Designing an antibody Fv against a Burkholderia Cro/Cl family transcriptional regulator

The binder covers a largely helical surface of this regulator, running from the N-terminal helix across a short loop to helices nearer the C-terminus. All structures and binding outcomes here come from computation, and none has been measured.

Target: MNKLLAFINGMAVAARANFCARIGASEGYLRKAISVGHNLGAGLCVRIERESSHEVTRRDLRPDDWQDIWPELTEQKEVA

Starting Fv: VH: QVQLVQSGAEVKKPGSSVKVSCKASGGTFSNHAISWVRQAPGQGLEWMGGIYPRFGTTNYAQKFQGRVTITADESSAYMELSSLRSEDTAVYYCATLDYYSGHSGFDYWGQGTLVTVSS VL: DIQMTQSPSTLSASVGDRVTITCRASQNIEKYLAWYQQKPGKAPNLLIYKADKLYTGVPSRFSGSGSGTEFTLTISSLQPDDLATYYCQQSFFLRTFGQGTKVEVK

Predicted structure:
Amino acid sequence: MNKLLAFINGMAVAARANFCARIGASEGYLRKAISVGHNLGAGLCVRIERESSHEVTRRDLRPDDWQDIWPELTEQKEVA
Amino acid sequence: QVQLVQSGAEVKKPGSSVKVSCKASGGTFSNHAISWVRQAPGQGLEWMGGIYPRFGTTNYAQKFQGRVTITADESSAYMELSSLRSEDTAVYYCATLDYYSGHSGFDYWGQGTLVTVSS
Amino acid sequence: DIQMTQSPSTLSASVGDRVTITCRASQNIEKYLAWYQQKPGKAPNLLIYKADKLYTGVPSRFSGSGSGTEFTLTISSLQPDDLATYYCQQSFFLRTFGQGTKVEVK
């Protein structure tokens, strides 16, 4: 979650608004979730990973339980 | 798995620009981030910036913002550095990160391209 | 930018010695830290990622530790093949390398 905070803080204000629109969550919601330590929903984690161009990954957002949510990430299959 | 082959050495005059290429041999950049890292003679490594070719998004170190442009296609990446100074004399590396691997480090590197800036 | 400071800048050690290199970040970078080895005239090679995870094919005498602002690379028994310059690199926000540590044979 601190990596997400660093990513948000590194963007210009207009870029933050665009990013939040693409992921379907407000900046205020994200900052509150980070502040109180609440997990983001799995769908939102996927969208953040996609829209951050993998600068912030699902593993980064759910470090304690990503294996339970996305077991396929534990062992990367060969991508032909 | 990806082999990176860079363009040849260049000699440039101050105030000019240089464009260094990096080609994936035997594959594509579809799941990779590509970064450019330089090393002046006898000095350490300096990250310049990078690109995610699938998404076209770039990030630049603040020191190079405004002078560096990084572009890519499926199998090649390019770094252009403008307004060259003698301090830009360095070996320029491209390096990759497979962003599905869970690594946060650069696992494949090009052979390096020497750029010499002299009057 | 997040600054990365390595110590020492140069060290001399004998084959078989335990070697320790330290890296300090200017702010908390959690475990977003990698270590590289660079031999003269060659590109760097990845050794350690996420502060303490050994990259595929790297000998087990290499290990990493730390989190937050203080990180350590350890070579448990120095081999002749380990004579190189070592760099730390943060990836918490953008990327920044340390200035390097040159390991020489006594």

Numbering is sequential along each chain. Binder residues are marked VH or VL, and all others belong to the target. Each trial builds on, and is compared with, the best design so far.

What follows from VH Y99T + H103R, when VH Tyr99 packs on His54 and VH His103 has no steady contact? Computed binding goes up sharply, and both replacements are kept. The pose shifts, and VH Thr99 adds a backbone hydrogen bond to His54 while still packing on it. The smaller side chain may let the loop settle closer, though a contribution from VH Arg103, which makes no steady contact, cannot be excluded.

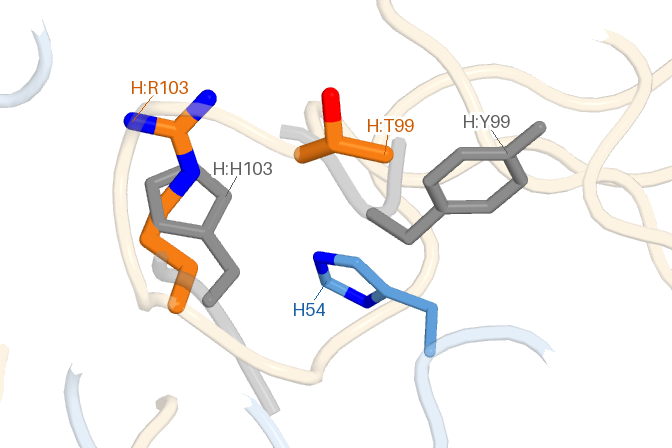
VH Y99T + H103R near His54, with old side chains gray, new ones orange and target residues blue. These views use one predicted model apiece and draw its polar contacts as dashes; only those that persist from model to model count as bonds in the text.

How does VH G27S + F55Y fare, with VH Gly27 off the interface and VH Phe55 against Arg50? Computed binding is essentially unchanged, and neither is kept. VH Ser27 stays out of contact and VH Tyr55 packs on Arg50, so the hydroxyl appears to add little.

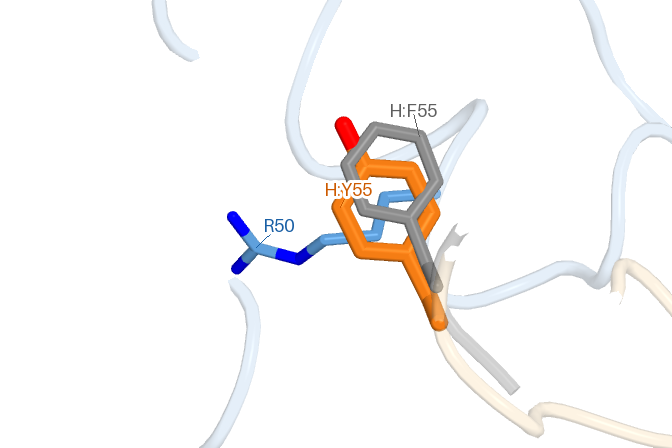
VH F55Y beside Arg50.

VH Ala33 grazes His54, and VH Asp107 has no lasting contact. What does VH A33V + D107E do? It outperforms in silico and is carried forward. VH Val33 packs on His54, plausibly filling a small gap, while VH Glu107 remains off the target.

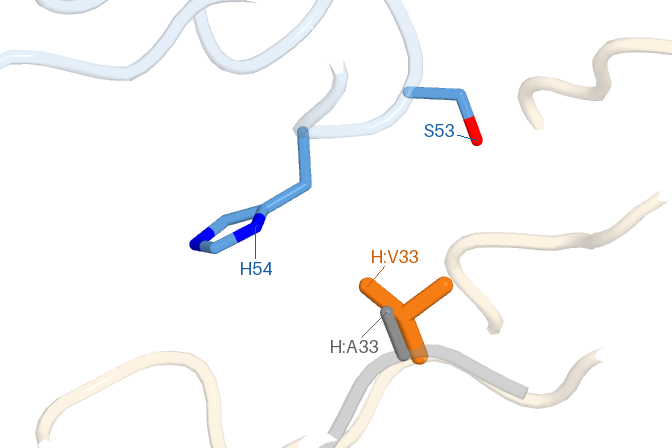
VH A33V with Ser53 and His54.

What about VH Y52P + Y100F + VL Y32H? VH Tyr52 holds Ser53 and His54, VH Tyr100 meets Arg59 and Leu73, and VL Tyr32 packs on Lys3 and hydrogen-bonds to Asp60. The variant is a poorer predicted binder and is dropped. It docks differently, with the new residues meeting Ile69, Asn39 and Gln67, respectively. Altering three aromatic anchors together probably undermines the earlier pose.

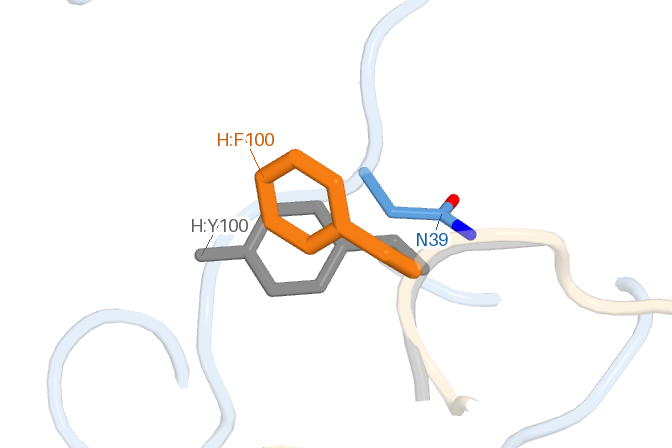
VH Y100F near Asn39, with the old binder laid onto the new pose.

Where does VH Y52W + F55Y + VL Y55F lead? VH Tyr52 rests on Ser53 and His54, VH Phe55 on Arg50, and VL Tyr55 on nothing steadily. The modelled interface improves, and all three are kept. VH Trp52 retains the tyrosine's contacts and extends over Glu49 and Arg50. Its broader ring is the likeliest cause, since VH F55Y looked neutral earlier and VL Phe55 stays off the target.

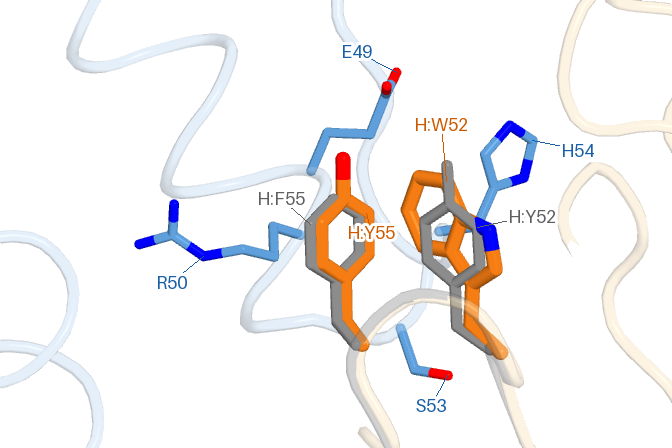
VH Y52W + F55Y with Glu49, Arg50, Ser53 and His54.

VH Ile51 brushes Ser53, VH Trp52 spans Glu49, Arg50, Ser53 and His54, and VH Gly102 skims Arg59. What comes of VH I51L + W52Y + G102Y? Computed binding goes down steeply, so it is discarded. VH Leu51 loses contact, and VH Tyr52 packs only on Ser53. VH Tyr102 reaches widely, hydrogen-bonding to Glu49 and Arg58, but VH Tyr100 and Ser101 lose their backbone bonds to Arg59. The added bulk may dislodge the loop.

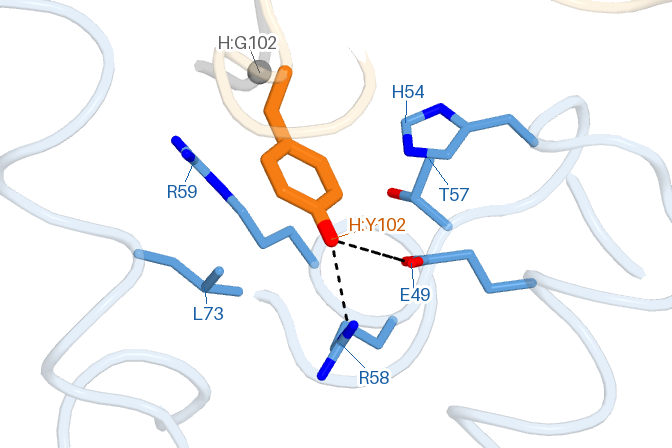
VH G102Y among the target's Glu49, His54, Thr57, Arg58, Arg59 and Leu73.

What happens with VH W52F + S104D + E107D, where only the tryptophan, lying across Glu49, Arg50, Ser53 and His54, is in steady contact? It underperforms in silico and is set aside. VH Phe52 keeps Ser53 and His54 but misses Glu49 and Arg50, suggesting that ring size matters. Neither aspartate engages the target.

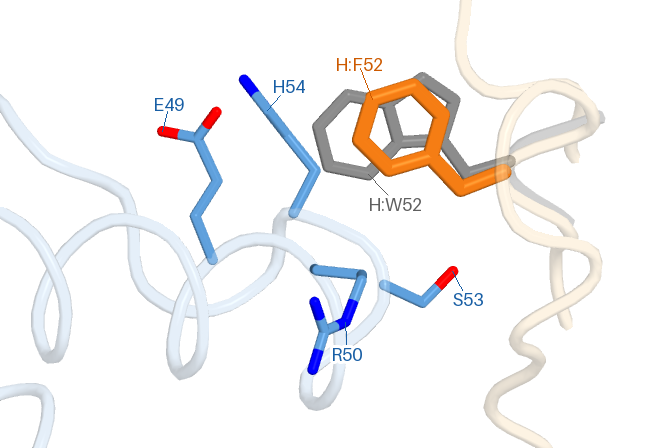
VH W52F with Glu49, Arg50, Ser53 and His54.

How about VH W52Y + Y100R, replacing that same tryptophan and a tyrosine that packs on Leu73 and Gln76 and bonds to Arg59? The modelled interface deteriorates, and neither is kept. VH Tyr52 falls short of Glu49 and Arg50, while VH Arg100 retains Arg59 and Leu73 but loses Gln76. Either loss of packing could be responsible.

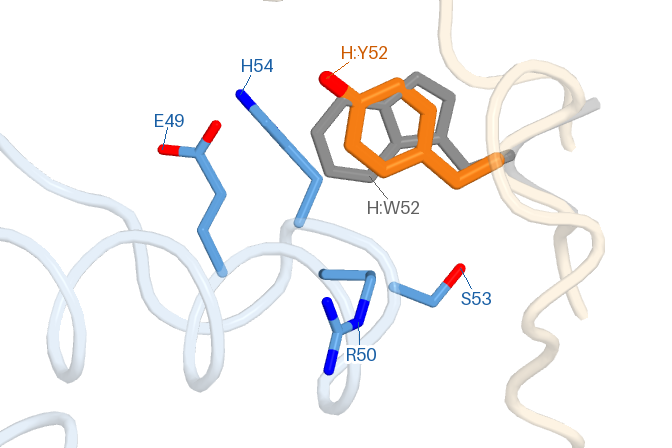
VH W52Y with Glu49, Arg50, Ser53 and His54.

VH Gly102 lightly touches Arg59, and VL Phe93 lies on Ala6, Phe7 and Gly10. What does VH G102S + VL F93H bring? This is a far poorer predicted binder and is dropped. No reliable pose emerges. Polar histidine may suit that nonpolar patch badly, or the VH loop may need glycine's flexibility.

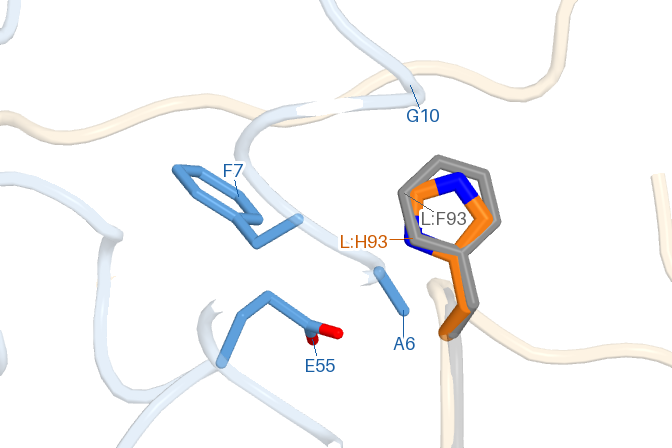
VL F93H overlaid on the earlier pose, with Ala6, Phe7, Gly10 and Glu55.

What is the effect of VH Y55T + S101W, given that VH Tyr55 packs on Arg50 and VH Ser101 makes a backbone bond to Arg59? It underperforms badly in silico and is discarded. VH Thr55 still meets Arg50, but VH Trp101 leaves Arg59 for Glu75, Gln76 and Lys77. Its neighbors lose contacts with His54 and Leu73, suggesting that the large ring pulls the loop out of place.

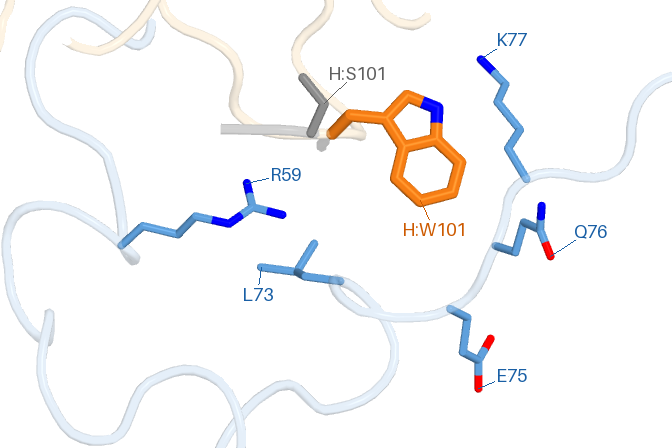
VH S101W with Arg59, Leu73, Glu75, Gln76 and Lys77.

VH Thr57 hydrogen-bonds to the Arg50 backbone and holds Ser53, while VL Glu30 bonds to Asn2. How does VH T57R + VL E30V compare? Computed binding goes down, so neither stays. VH Arg57 gains a salt bridge to Glu51 but loses the Arg50 bond and sits near the like-charged Arg22. VL Val30 lets go of Asn2. These costs apparently outweigh the new ion pair.

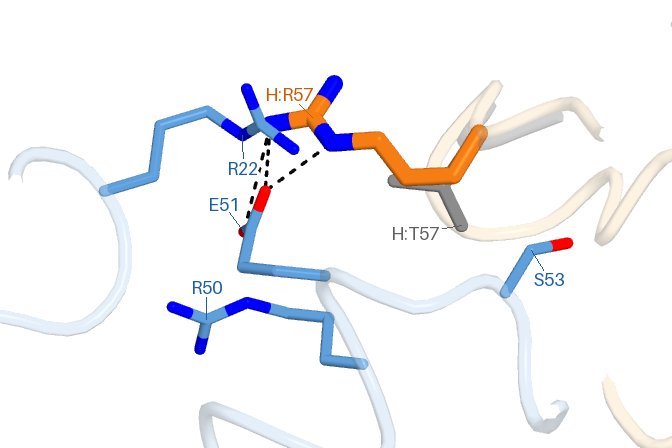
VH T57R with Arg22, Arg50, Glu51 and Ser53.

What results from VH Y100D + VL Y32R + L94G? VH Tyr100 contacts Arg59, Leu73 and Gln76, VL Tyr32 holds Lys3 and Asp60, and VL Leu94 engages Glu55. The modelled interface deteriorates severely, and the set is dropped. With no dependable pose, the cause is uncertain, but three packing side chains vanish at once and an arginine could repel Lys3.

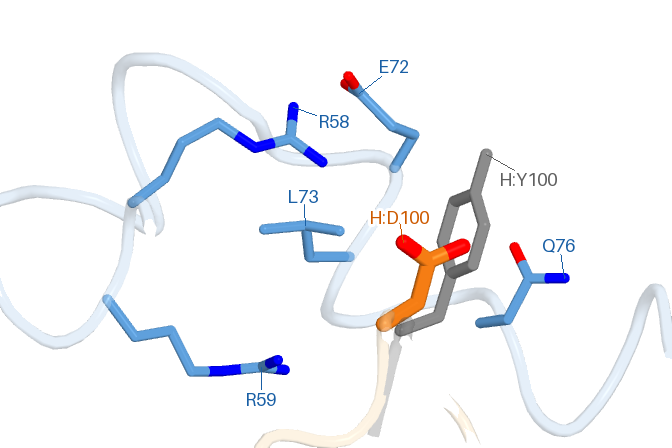
VH Y100D overlaid on the earlier pose, with Arg58, Arg59, Glu72, Leu73 and Gln76.

And VH T57N + VL F92N, when VH Thr57 bonds to Arg50 and Ser53 and VL Phe92 covers Asn2, Lys3 and Ala6? Computed binding falls a long way, and both are discarded. The complex cannot be placed with confidence. Asparagine probably cannot match the ring's packing, and may not reproduce the threonine's bonding geometry.

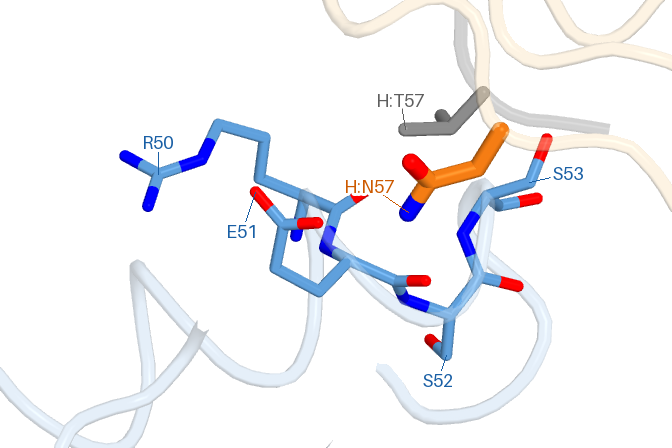
VH T57N overlaid on the earlier pose, with Arg50, Glu51, Ser52 and Ser53.

VH Thr99 packs on and bonds to His54, whereas VH Arg103 has no steady partner. What does VH T99I + R103Y do? It yields a poorer predicted binder and is not kept. VH Ile99 packs on His54 without the backbone bond, and VH Tyr103 only grazes Lys77. The loop trades a bond to Arg59 for bonds to Thr74 and Gln76, apparently a less favorable seat.

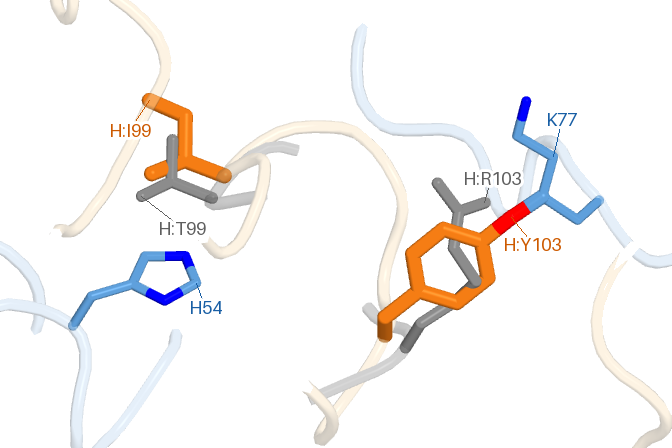
VH T99I + R103Y with His54 and Lys77.

How does VH T57V + D98L fare, with VH Thr57 bonded to Arg50 and Ser53 and VH Asp98 just brushing His54? It underperforms in silico and is dropped. VH Leu98 likewise only brushes His54. VH Val57 keeps Ser53 and packs on Glu51 but has no hydroxyl for the Arg50 backbone, a plausible cause. VL Leu94 also loses Glu55.

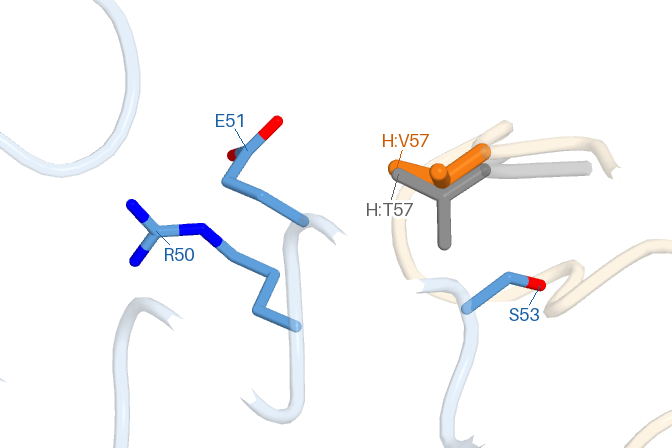
VH T57V with Arg50, Glu51 and Ser53.

What comes of VH Y55H + Y100W + VL F93D? VH Tyr55 rests on Arg50, VH Tyr100 meets Arg59, Leu73 and Gln76, and VL Phe93 covers Ala6, Phe7 and Gly10. Computed binding drops sharply, and none is kept. No trustworthy pose is found. A charge against the nonpolar patch is a likely culprit, though the VH replacements may contribute.

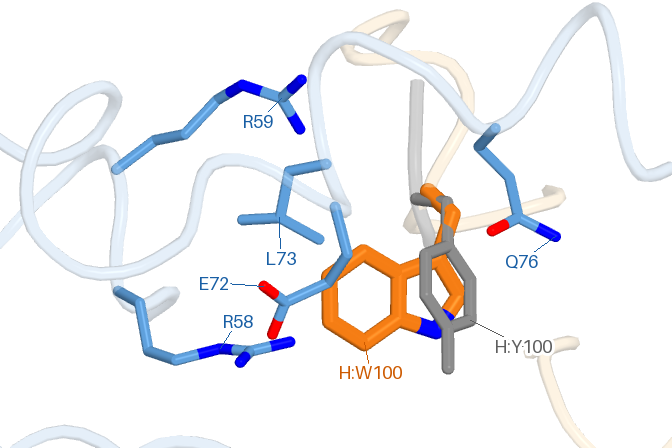
VH Y100W overlaid on the earlier pose, with Arg58, Arg59, Glu72, Leu73 and Gln76.

The best design overall carries VH A33V + Y52W + F55Y + Y99T + H103R + D107E + VL Y55F. It is a far better predicted binder than the start, with a confidently modelled interface.

Final Fv: VH: QVQLVQSGAEVKKPGSSVKVSCKASGGTFSNHVISWVRQAPGQGLEWMGGIWPRYGTTNYAQKFQGRVTITADESSAYMELSSLRSEDTAVYYCATLDTYSGRSGFEYWGQGTLVTVSS VL: DIQMTQSPSTLSASVGDRVTITCRASQNIEKYLAWYQQKPGKAPNLLIYKADKLFTGVPSRFSGSGSGTEFTLTISSLQPDDLATYYCQQSFFLRTFGQGTKVEVK

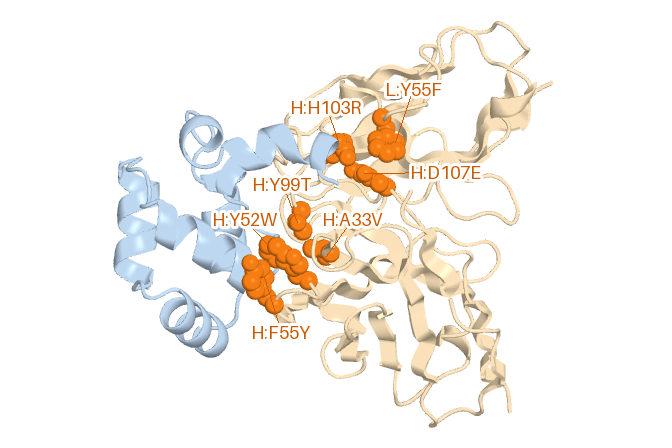
The final complex, with the target pale blue, the binder pale orange and side chains that differ from the start as orange spheres.

Because replacements always came in groups, single-position preferences are inferences. The predictions favor close packing around Ser53 and His54, with tryptophan at VH 52 reaching on to Glu49 and Arg50, valine at VH 33 and threonine at VH 99. They favor threonine at VH 57 for the Arg50 backbone, and tyrosine at VH 100 followed by small serine and glycine, keeping the loop against Arg59 and Leu73.

In VL, the predictions favor phenylalanines at 92 and 93 over the N-terminal helix and tyrosine at 32 on Lys3 and Asp60. VL Glu30 bonds to Asn2, while VL Leu94 and Arg95 hold Glu55, the latter through a salt bridge. They disfavor smaller rings at VH 52, bulk at VH 101 or 102, polar or charged substitutes for the VL aromatics, and new contacts gained at the expense of established backbone hydrogen bonds.